# Side-chain replacements in a nanobody against an AsnC/Lrp ligand-binding domain

The site on this target poses a mixed chemical problem. A helix displays leucines among charged and polar side chains, and beside it runs an acidic strand with exposed backbone groups. A binder has to cover the nonpolar surface without leaving the surrounding polar groups stripped of water and unpaired. The target is an AsnC/Lrp ligand-binding domain-containing transcription regulator from Candidatus Woesearchaeota.

Target sequence: MLEKLIEVKKMNAYVLLSLVDASEREILNEFLDMPEVEDAHILFGEWDLILKIKGENPDAIATFVMDKVRKRDGVELTSTLIVAK

Starting nanobody: QVQLVESGGGSVQAGGSLRLSCAASGSGFRPYIMGWYRQAPGKQRELVAAISDSGSTKYADFVKGRFTISRDNAKNTVYLQMNSLKPEDTAVYYCKAIAVSLADPFYYRAYWGQGTQVTVSS

Predicted starting complex, target first:
Amino acid sequence: MLEKLIEVKKMNAYVLLSLVDASEREILNEFLDMPEVEDAHILFGEWDLILKIKGENPDAIATFVMDKVRKRDGVELTSTLIVAK
Amino acid sequence: QVQLVESGGGSVQAGGSLRLSCAASGSGFRPYIMGWYRQAPGKQRELVAAISDSGSTKYADFVKGRFTISRDNAKNTVYLQMNSLKPEDTAVYYCKAIAVSLADPFYYRAYWGQGTQVTVSS
């Protein structure tokens, strides 16, 4: 019987952001510099940005959002959506 | 989709120099910001230098004037001239591009190269 190799599978999440008194392009660039952030989209409407991010598990994603996204001056609200498999 | 191909890595004695190159190819996206990150074993990947399509540059503090980033927009290629290399510069160096979609100017995506090894021996 062949034993399966342990694979580290990263999970995806989407983070919606609303901004206040901030340049959308500058904040987008700053987040896209972070290895966790794969892509981003400028939005029209209630939310201003959506980020696609990768993390090891839900706790890693939550930590990234709390420590790196929500702490950025100009980020007002965030909503994190974990991708269903 | 954008592909990034690094070249110019290798082994060098302390005090030596290397020049890294990274060419972006593909379609549907235009590289907007390009740069270099590095990762040593057991460490987190960290910014080395970045350059925008207008030529604005950003360097990590540890560079201290030893490295120079430059860019050829016509070739979508970024270069890192690395001088006065130290053993602590030993790492895998990754090219990175932030690119904007040609079809949707509000959509941005990060692309990474495969990495190129730089080894500096004392």
């Amino acid at each position: 019987m062949l034993e399966k190799l342990i694979e580290v599978k990263k999970m995806n999440a989407y983070v919606l952001l609303s901004l206040v008194d901030a340049s959308e392009r500058e904040i987008l660039n700053e987040f896209l510099d972070m290895p966790e952030v794969e892509d981003a989209h400028i939005l029209f409407g209630e939310w201003d940005l959506i980020l696609k991010i990768k993390g090891e598990n839900p706790d890693a994603i939550a930590t990234f959002v709390m420590d790196k996204v929500r702490k950025r001056d100009g980020v007002e609200l965030t909503s994190t959506l974990i991708v269903a498999k | 989709q954008v592909q990034l191909v690094e070249s110019g890595g290798g082994s060098v004695q302390a005090g030596g120099s290397l020049r890294l190159s990274c060419a972006a190819s593909g379609s549907g996206f235009r590289p907007y910001i390009m740069g270099w990150y590095r990762q040593a074993p057991g460490k987190q990947r960290e910014l080395v230098a970045a350059i925008s399509d207008s030529g604005s540059t950003k360097y990590a503090d540890f560079v201290k004037g030893r490295f120079t980033i430059s860019r050829d927009n016509a070739k979508n290629t970024v270069y890192l001239q690395m001088n006065s290399l130290k053993p602590e510069d030993t790492a895998v160096y990754y090219c990175k591009a932030i690119a904007v979609s040609l079809a949707d100017p509000f959509y941005y995506r990060a692309y990474w190269g495969q990495g190129t090894q730089v080894t500096v021996s004392s």

Residues are numbered sequentially along each chain, without an antibody numbering scheme. All structures are predictions, and each effect comes from comparing computed interfaces rather than from measurement.

In the starting model, the nanobody's CDR3 pairs backbone to backbone with target strand residues Glu38, Ala40 and Ile42, while CDR1 meets the helix at Arg25 and Asn29. Each variant is built on and compared with the working design, the best one so far.

## Tyr108 to Phe

Replacing Tyr108 with Phe in CDR3 improves the modelled interface. The hydrogen bond to target Arg25 goes with the hydroxyl, but the ring still lies against Arg25, Leu28 and Leu32, and the backbone still pairs with Ala40. Binder Lys96 also gains a salt bridge to target Asp33. Nonpolar contact therefore seems to matter more here than the hydroxyl. Phe108 enters the working design.

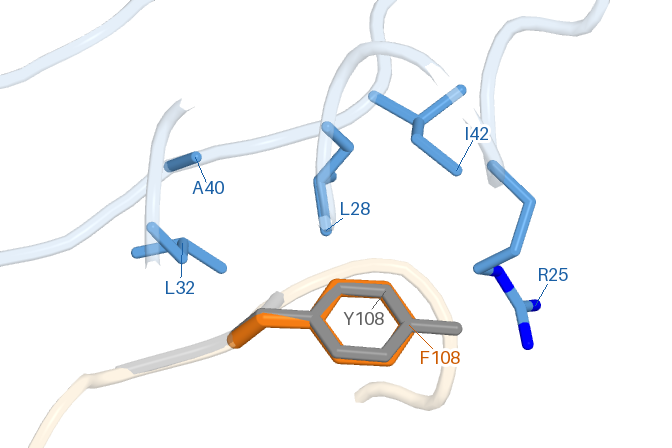
Tyr108 to Phe beside target Arg25, Leu28 and Leu32, with the old side chain in gray, the new one in orange and target residues in blue. In every panel, a dashed line is a polar contact in that particular model; some don't hold up in repeat predictions, and the text doesn't count them.

## Lys96 to Arg

With Arg in place of CDR3 Lys96, the variant is a much poorer predicted binder. Lysine hydrogen-bonds to the backbone of target Leu32 and Asp33 and forms the salt bridge with Asp33. The variant has no reliable placement, so its contacts cannot be read. Charge is conserved, which suggests that the larger guanidinium group fits poorly in this particular design. Lys96 stays.

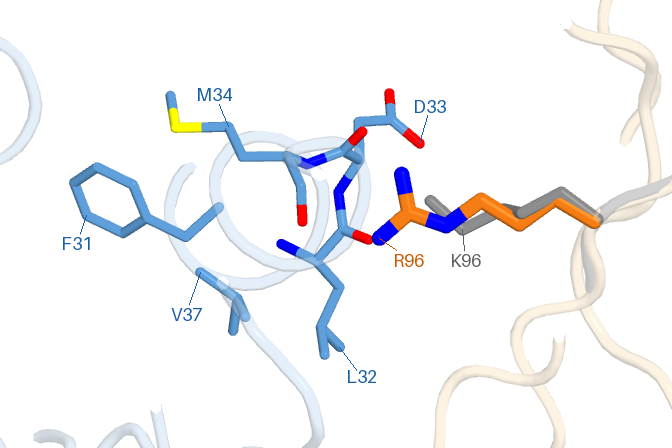
Lys96 to Arg, laid onto the earlier pose near target Leu32, Asp33, Met34 and Val37.

## Phe108 to Gly

The modelled interface deteriorates sharply when Phe108 becomes Gly, and no dependable complex emerges. Glycine could still pair with the backbone of target Ala40, but it has nothing to cover Arg25, Leu28 and Leu32. Lost packing and a more flexible CDR3 are both plausible causes. The replacement is dropped.

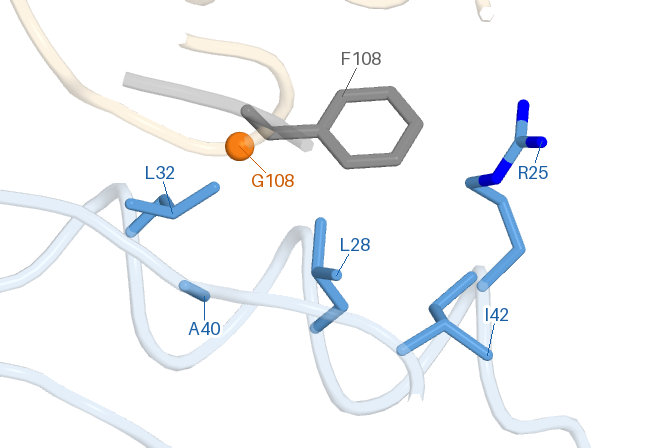
Phe108 to Gly, superimposed on the earlier pose beside target Arg25, Leu28, Leu32 and Ala40.

## Tyr32 to Val, Asp104 to Gly, Phe106 to Tyr and Arg109 to Lys

Combining Tyr32 to Val in CDR1 with Asp104 to Gly, Phe106 to Tyr and Arg109 to Lys in CDR3 has a strongly negative predicted effect. In the working design, Tyr32 touches and hydrogen-bonds to target Asn29, Asp104 hydrogen-bonds to His41, Phe106 rests on Ile42 and Phe44, and Arg109 forms a salt bridge with Glu38. Valine and glycine cannot supply those side-chain hydrogen bonds, but the variant's position is uncertain and no single replacement can be blamed. None is kept.

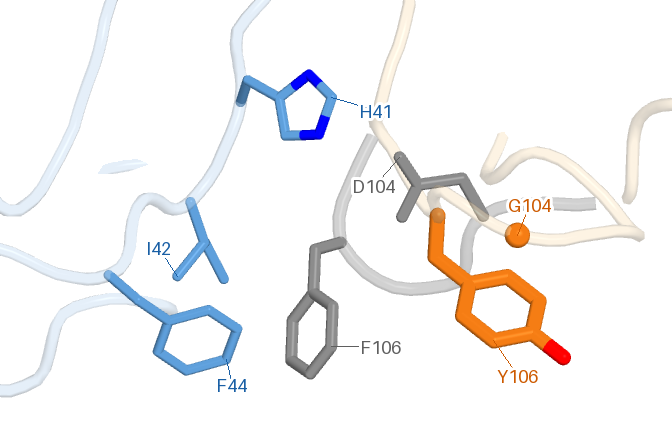
Phe106 to Tyr and Asp104 to Gly, laid onto the earlier pose near target His41, Ile42 and Phe44.

## Tyr107 to Asp

Changing CDR3 Tyr107 to Asp gives a far poorer predicted binder, with no trustworthy pose. The tyrosine lies across target Asp39 and His41 and hydrogen-bonds to Asp39. Aspartate removes that broad surface and would bring a negative charge close to an acidic strand, where repulsion is likely. Tyr107 remains.

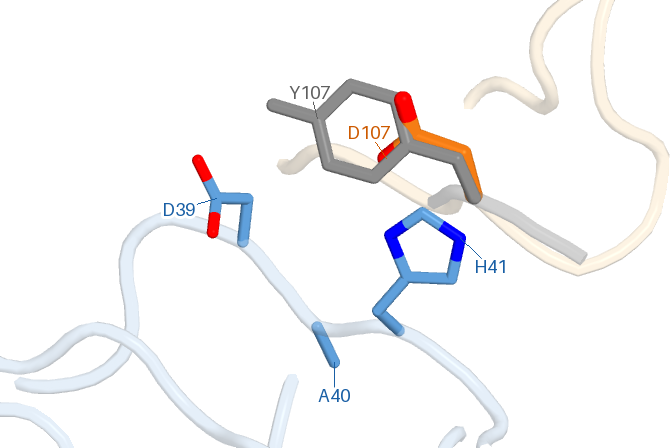
Tyr107 to Asp, overlaid on the earlier pose beside target Asp39, Ala40 and His41.

## Phe108 to Asn

For Phe108 to Asn, the predicted effect is strongly negative, and the nanobody finds no convincing position. A short polar amide is probably a poor substitute for a ring against target Leu28 and Leu32, whose side chains offer no hydrogen-bond partners. The working design is unchanged.

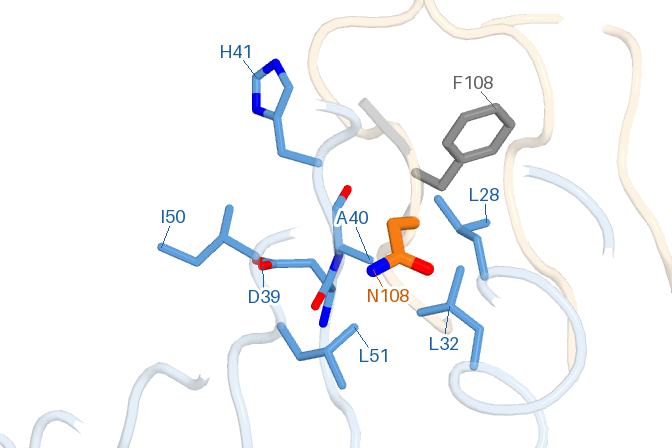
Phe108 to Asn, placed on the earlier pose near target Leu28, Leu32, Ala40 and His41.

## Lys96 to Arg, Asp104 to Asn, Phe108 to Tyr and Arg109 to Lys

The modelled interface improves when Lys96 to Arg, Asp104 to Asn, Phe108 to Tyr and Arg109 to Lys are made together in CDR3. Arg96 gives up lysine's bonds to target Asp33 and hydrogen-bonds to the backbone of Leu32, Met34 and Val37, an arrangement suited to the spread-out donors of guanidinium. Tyr108 regains its bond to target Arg25 and packs against Leu28, Leu32 and Ile42. Asn104 only grazes target His41, and Lys109 stays against Asp39 without the salt bridge to Glu38.

Elsewhere, binder Lys58 in CDR2 forms a salt bridge with target Asp33, binder Tyr37 meets target Pro35, and binder Ala110 packs against target Glu38. Hydrogen bonds from binder Tyr37 to target Asp33 and from binder Tyr107 to target Asp39 disappear. No replacement can be credited alone, and since Arg96 fares badly by itself, its value apparently depends on its companions. All four are carried forward.

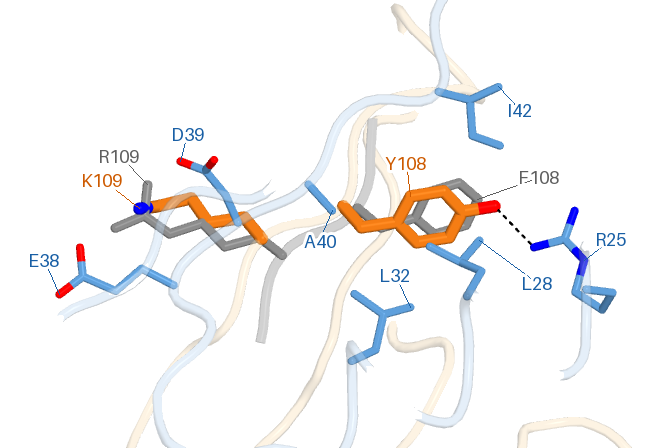
Phe108 to Tyr and Arg109 to Lys beside target Arg25, Leu28, Leu32, Glu38 and Asp39.

## Tyr32 to Glu, Arg96 to Lys, Phe106 to Asn and Lys109 to Arg

A variant carrying Tyr32 to Glu, Arg96 to Lys, Phe106 to Asn and Lys109 to Arg is a much poorer predicted binder and cannot be placed with confidence. It removes the rings that cover target Asn29 and Leu32 on the helix and Ile42 and Phe44 farther along, as well as the arginine bonded to the target backbone. Because Lys96 and Arg109 both occur in earlier working designs, the lost rings are the likelier cause, although neither is isolated. The set is discarded.

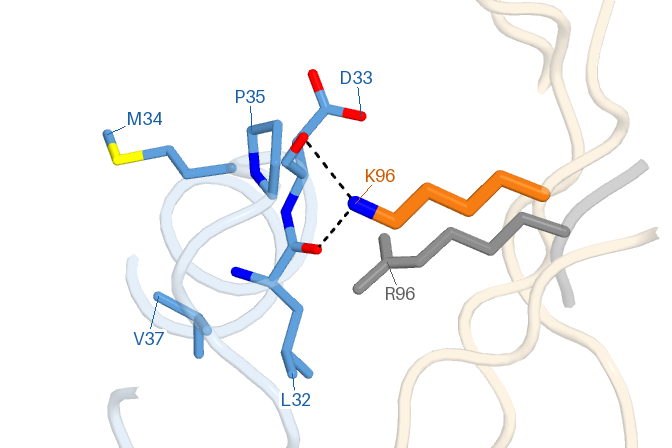
Arg96 to Lys near target Leu32, Asp33, Met34 and Val37.

## Ile98 to Val

Shortening CDR3 Ile98 to Val has a positive predicted effect. Both branched, nonpolar side chains rest against target Leu32, so the contacts do not explain the gain. The smaller residue may simply fit more easily. Val98 joins the working design.

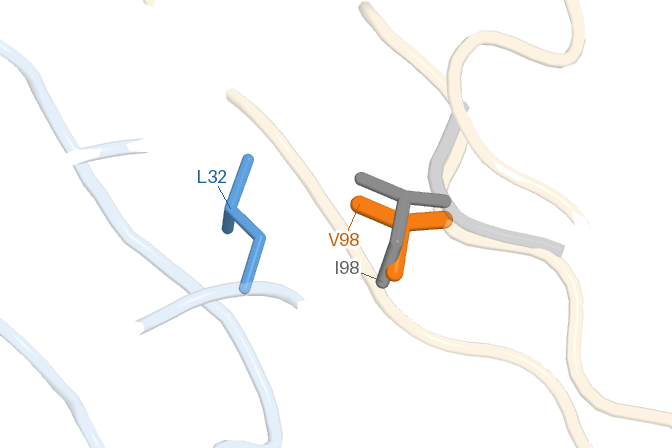
Ile98 to Val against target Leu32.

## Ser54 to Thr

Replacing Ser54 with Thr in CDR2 leaves the modelled interface essentially unchanged. Neither residue makes lasting contact with the target, so the added methyl group presumably has nothing to engage. Ser54 is retained.

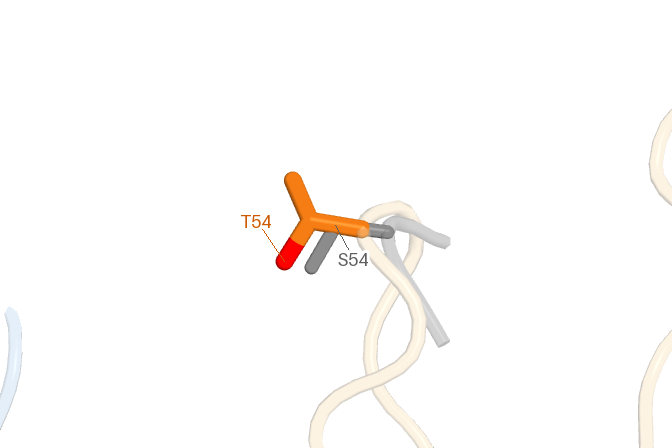
Ser54 to Thr, with no target residue close enough to be drawn.

## Phe106 to Tyr

The predicted effect of Phe106 to Tyr is neutral. Either ring lies against target Ile42 and Phe44, and the backbone pairing with Ile42 persists. The hydroxyl gains no target partner and appears merely tolerated. The working design keeps Phe106.

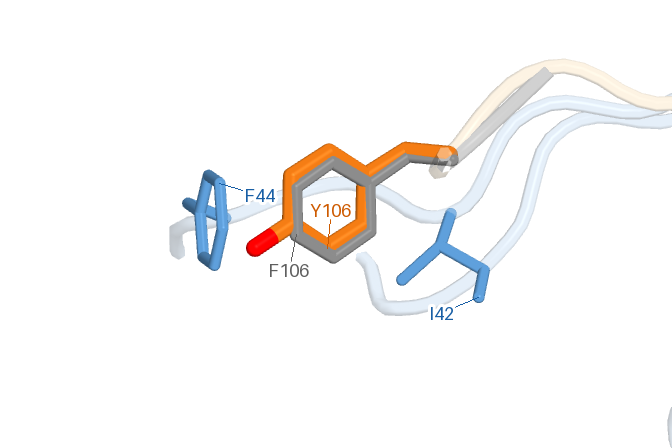
Phe106 to Tyr beside target Ile42 and Phe44.

## Arg96 to Tyr

When Arg96 becomes Tyr, the modelled interface deteriorates greatly, leaving no credible pose. A rigid, uncharged ring with one hydroxyl probably cannot reproduce arginine's bonds to the backbone of target Leu32, Met34 and Val37. Arg96 stays.

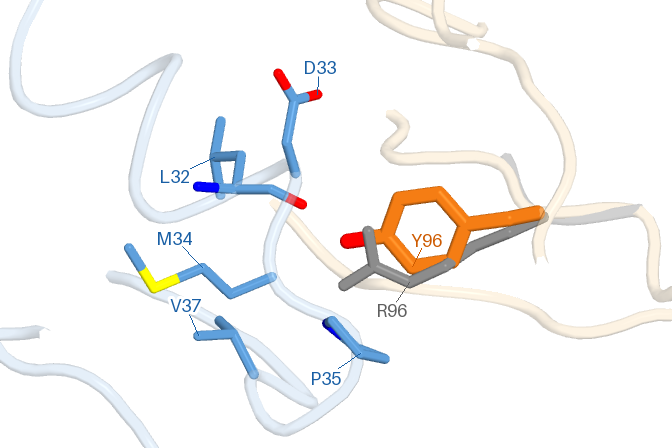
Arg96 to Tyr, laid onto the earlier pose near target Leu32, Met34 and Val37.

## Tyr32 to Lys

Lys in place of binder Tyr32 yields a far poorer predicted binder whose placement is unresolved. In the working design, this tyrosine hydrogen-bonds to target Arg25 and Asn29 and covers Asn29 and Leu32. Lysine lacks the flat packing surface, and its charge may be repelled by Arg25. It is not adopted.

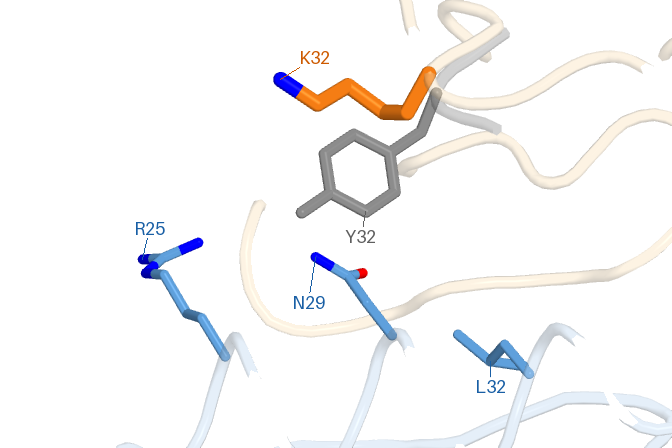
Tyr32 to Lys near target Arg25, Asn29 and Leu32.

## Tyr108 to Gly

Tyr108 to Gly has a large negative predicted effect. The backbone pairing with target Ala40 survives, but the bond to Arg25 and the packing against Leu28, Leu32 and Ile42 vanish. Binder Tyr32 and Ile33 also lose contact with target Leu32, and Ile33 shifts from target Asn29 to Asp33. New hydrogen bonds from binder Arg96 to the target Asp33 backbone and from binder Tyr107 to target Asp39 do not compensate. The ring seems to support the neighbouring CDR1 contacts as well as its own, and Tyr108 is kept.

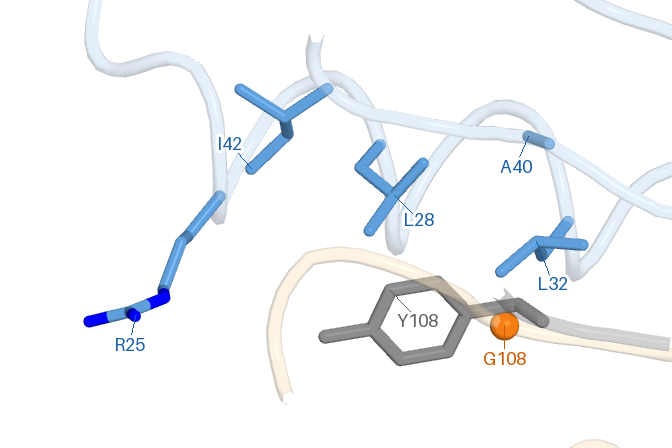
Tyr108 to Gly beside target Arg25, Leu28, Leu32, Ala40 and Ile42.

## Val98 to Ser

With Val98 changed to Ser, the modelled interface deteriorates markedly. Serine hydrogen-bonds to target Asn29 instead of packing against Leu32. Binder Tyr32 and Ile33 lose target Leu32 too, and the salt bridge from binder Lys58 to target Asp33 breaks, although binder Tyr107 regains its bond to target Asp39. The added hydrogen bonds appear to be worth less than the nonpolar cluster around the leucine. Val98 remains.

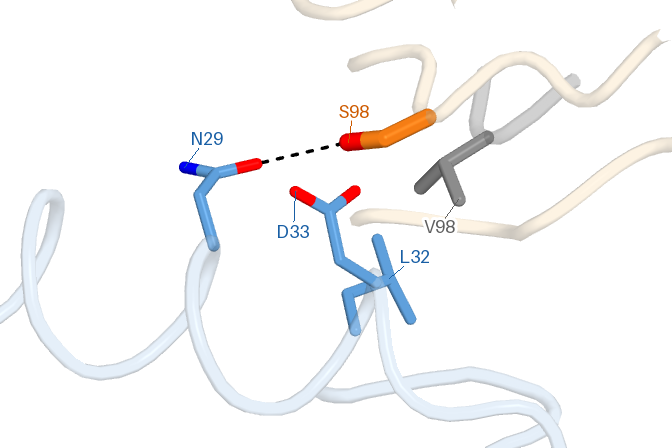
Val98 to Ser near target Asn29, Leu32 and Asp33.

## Tyr32 to Phe

Replacing binder Tyr32 with Phe gives a poorer predicted binder. The ring still meets target Asn29 and Leu32, but the hydrogen bonds to Arg25 and Asn29 are gone, and binder Ile33 loses contact with target Asn29. The hydroxyl thus appears to contribute here, more clearly than at position 108. Tyr32 is retained.

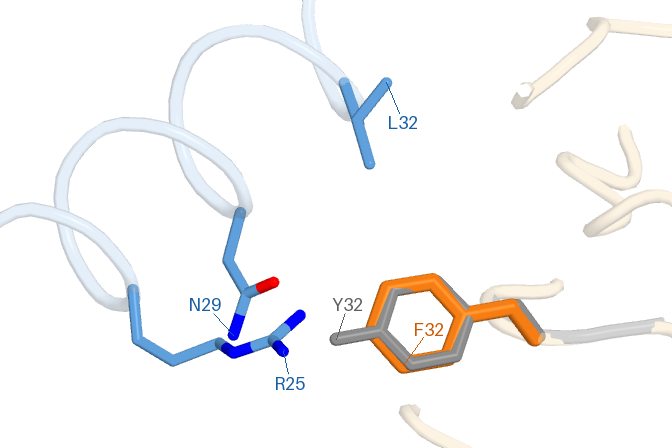
Tyr32 to Phe beside target Arg25, Asn29 and Leu32.

## The resulting design

The best design overall differs from the start by Lys96 to Arg, Ile98 to Val, Asp104 to Asn and Arg109 to Lys, with position 108 back at Tyr. It is a far better predicted binder than the starting nanobody, and its interface is modelled with confidence.

Final nanobody: QVQLVESGGGSVQAGGSLRLSCAASGSGFRPYIMGWYRQAPGKQRELVAAISDSGSTKYADFVKGRFTISRDNAKNTVYLQMNSLKPEDTAVYYCRAVAVSLANPFYYKAYWGQGTQVTVSS

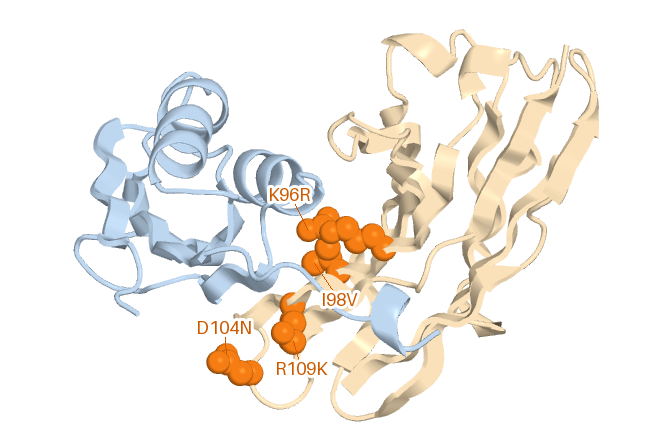
The final complex, with the target in pale blue, the nanobody in pale orange and the side chains that differ from the start as orange spheres.

## What the predictions favor at this site

The predictions favor a nonpolar cluster around target Leu32, next to a CDR3 that pairs with the backbone of Glu38, Ala40 and Ile42. Binder position 108 calls for an aromatic ring, either Phe or Tyr, and position 98 for a branched nonpolar residue, with Val ahead of Ile. Position 32 does best with Tyr, which combines packing with hydrogen bonds to target Arg25 and Asn29. Position 96 suits a long, positive donor directed at the target backbone, with the choice of Lys or Arg depending on the rest of CDR3. Along the strand, Tyr107 covers target Asp39 and His41, and either Phe or Tyr at 106 covers target Ile42 and Phe44.

The replacements to avoid are Gly or Asn at 108, Ser at 98, Lys or Phe at 32, Tyr at 96, and Asp at 107 facing the acidic strand. In these models, extra hydrogen bonds do not make up for lost packing around target Leu32.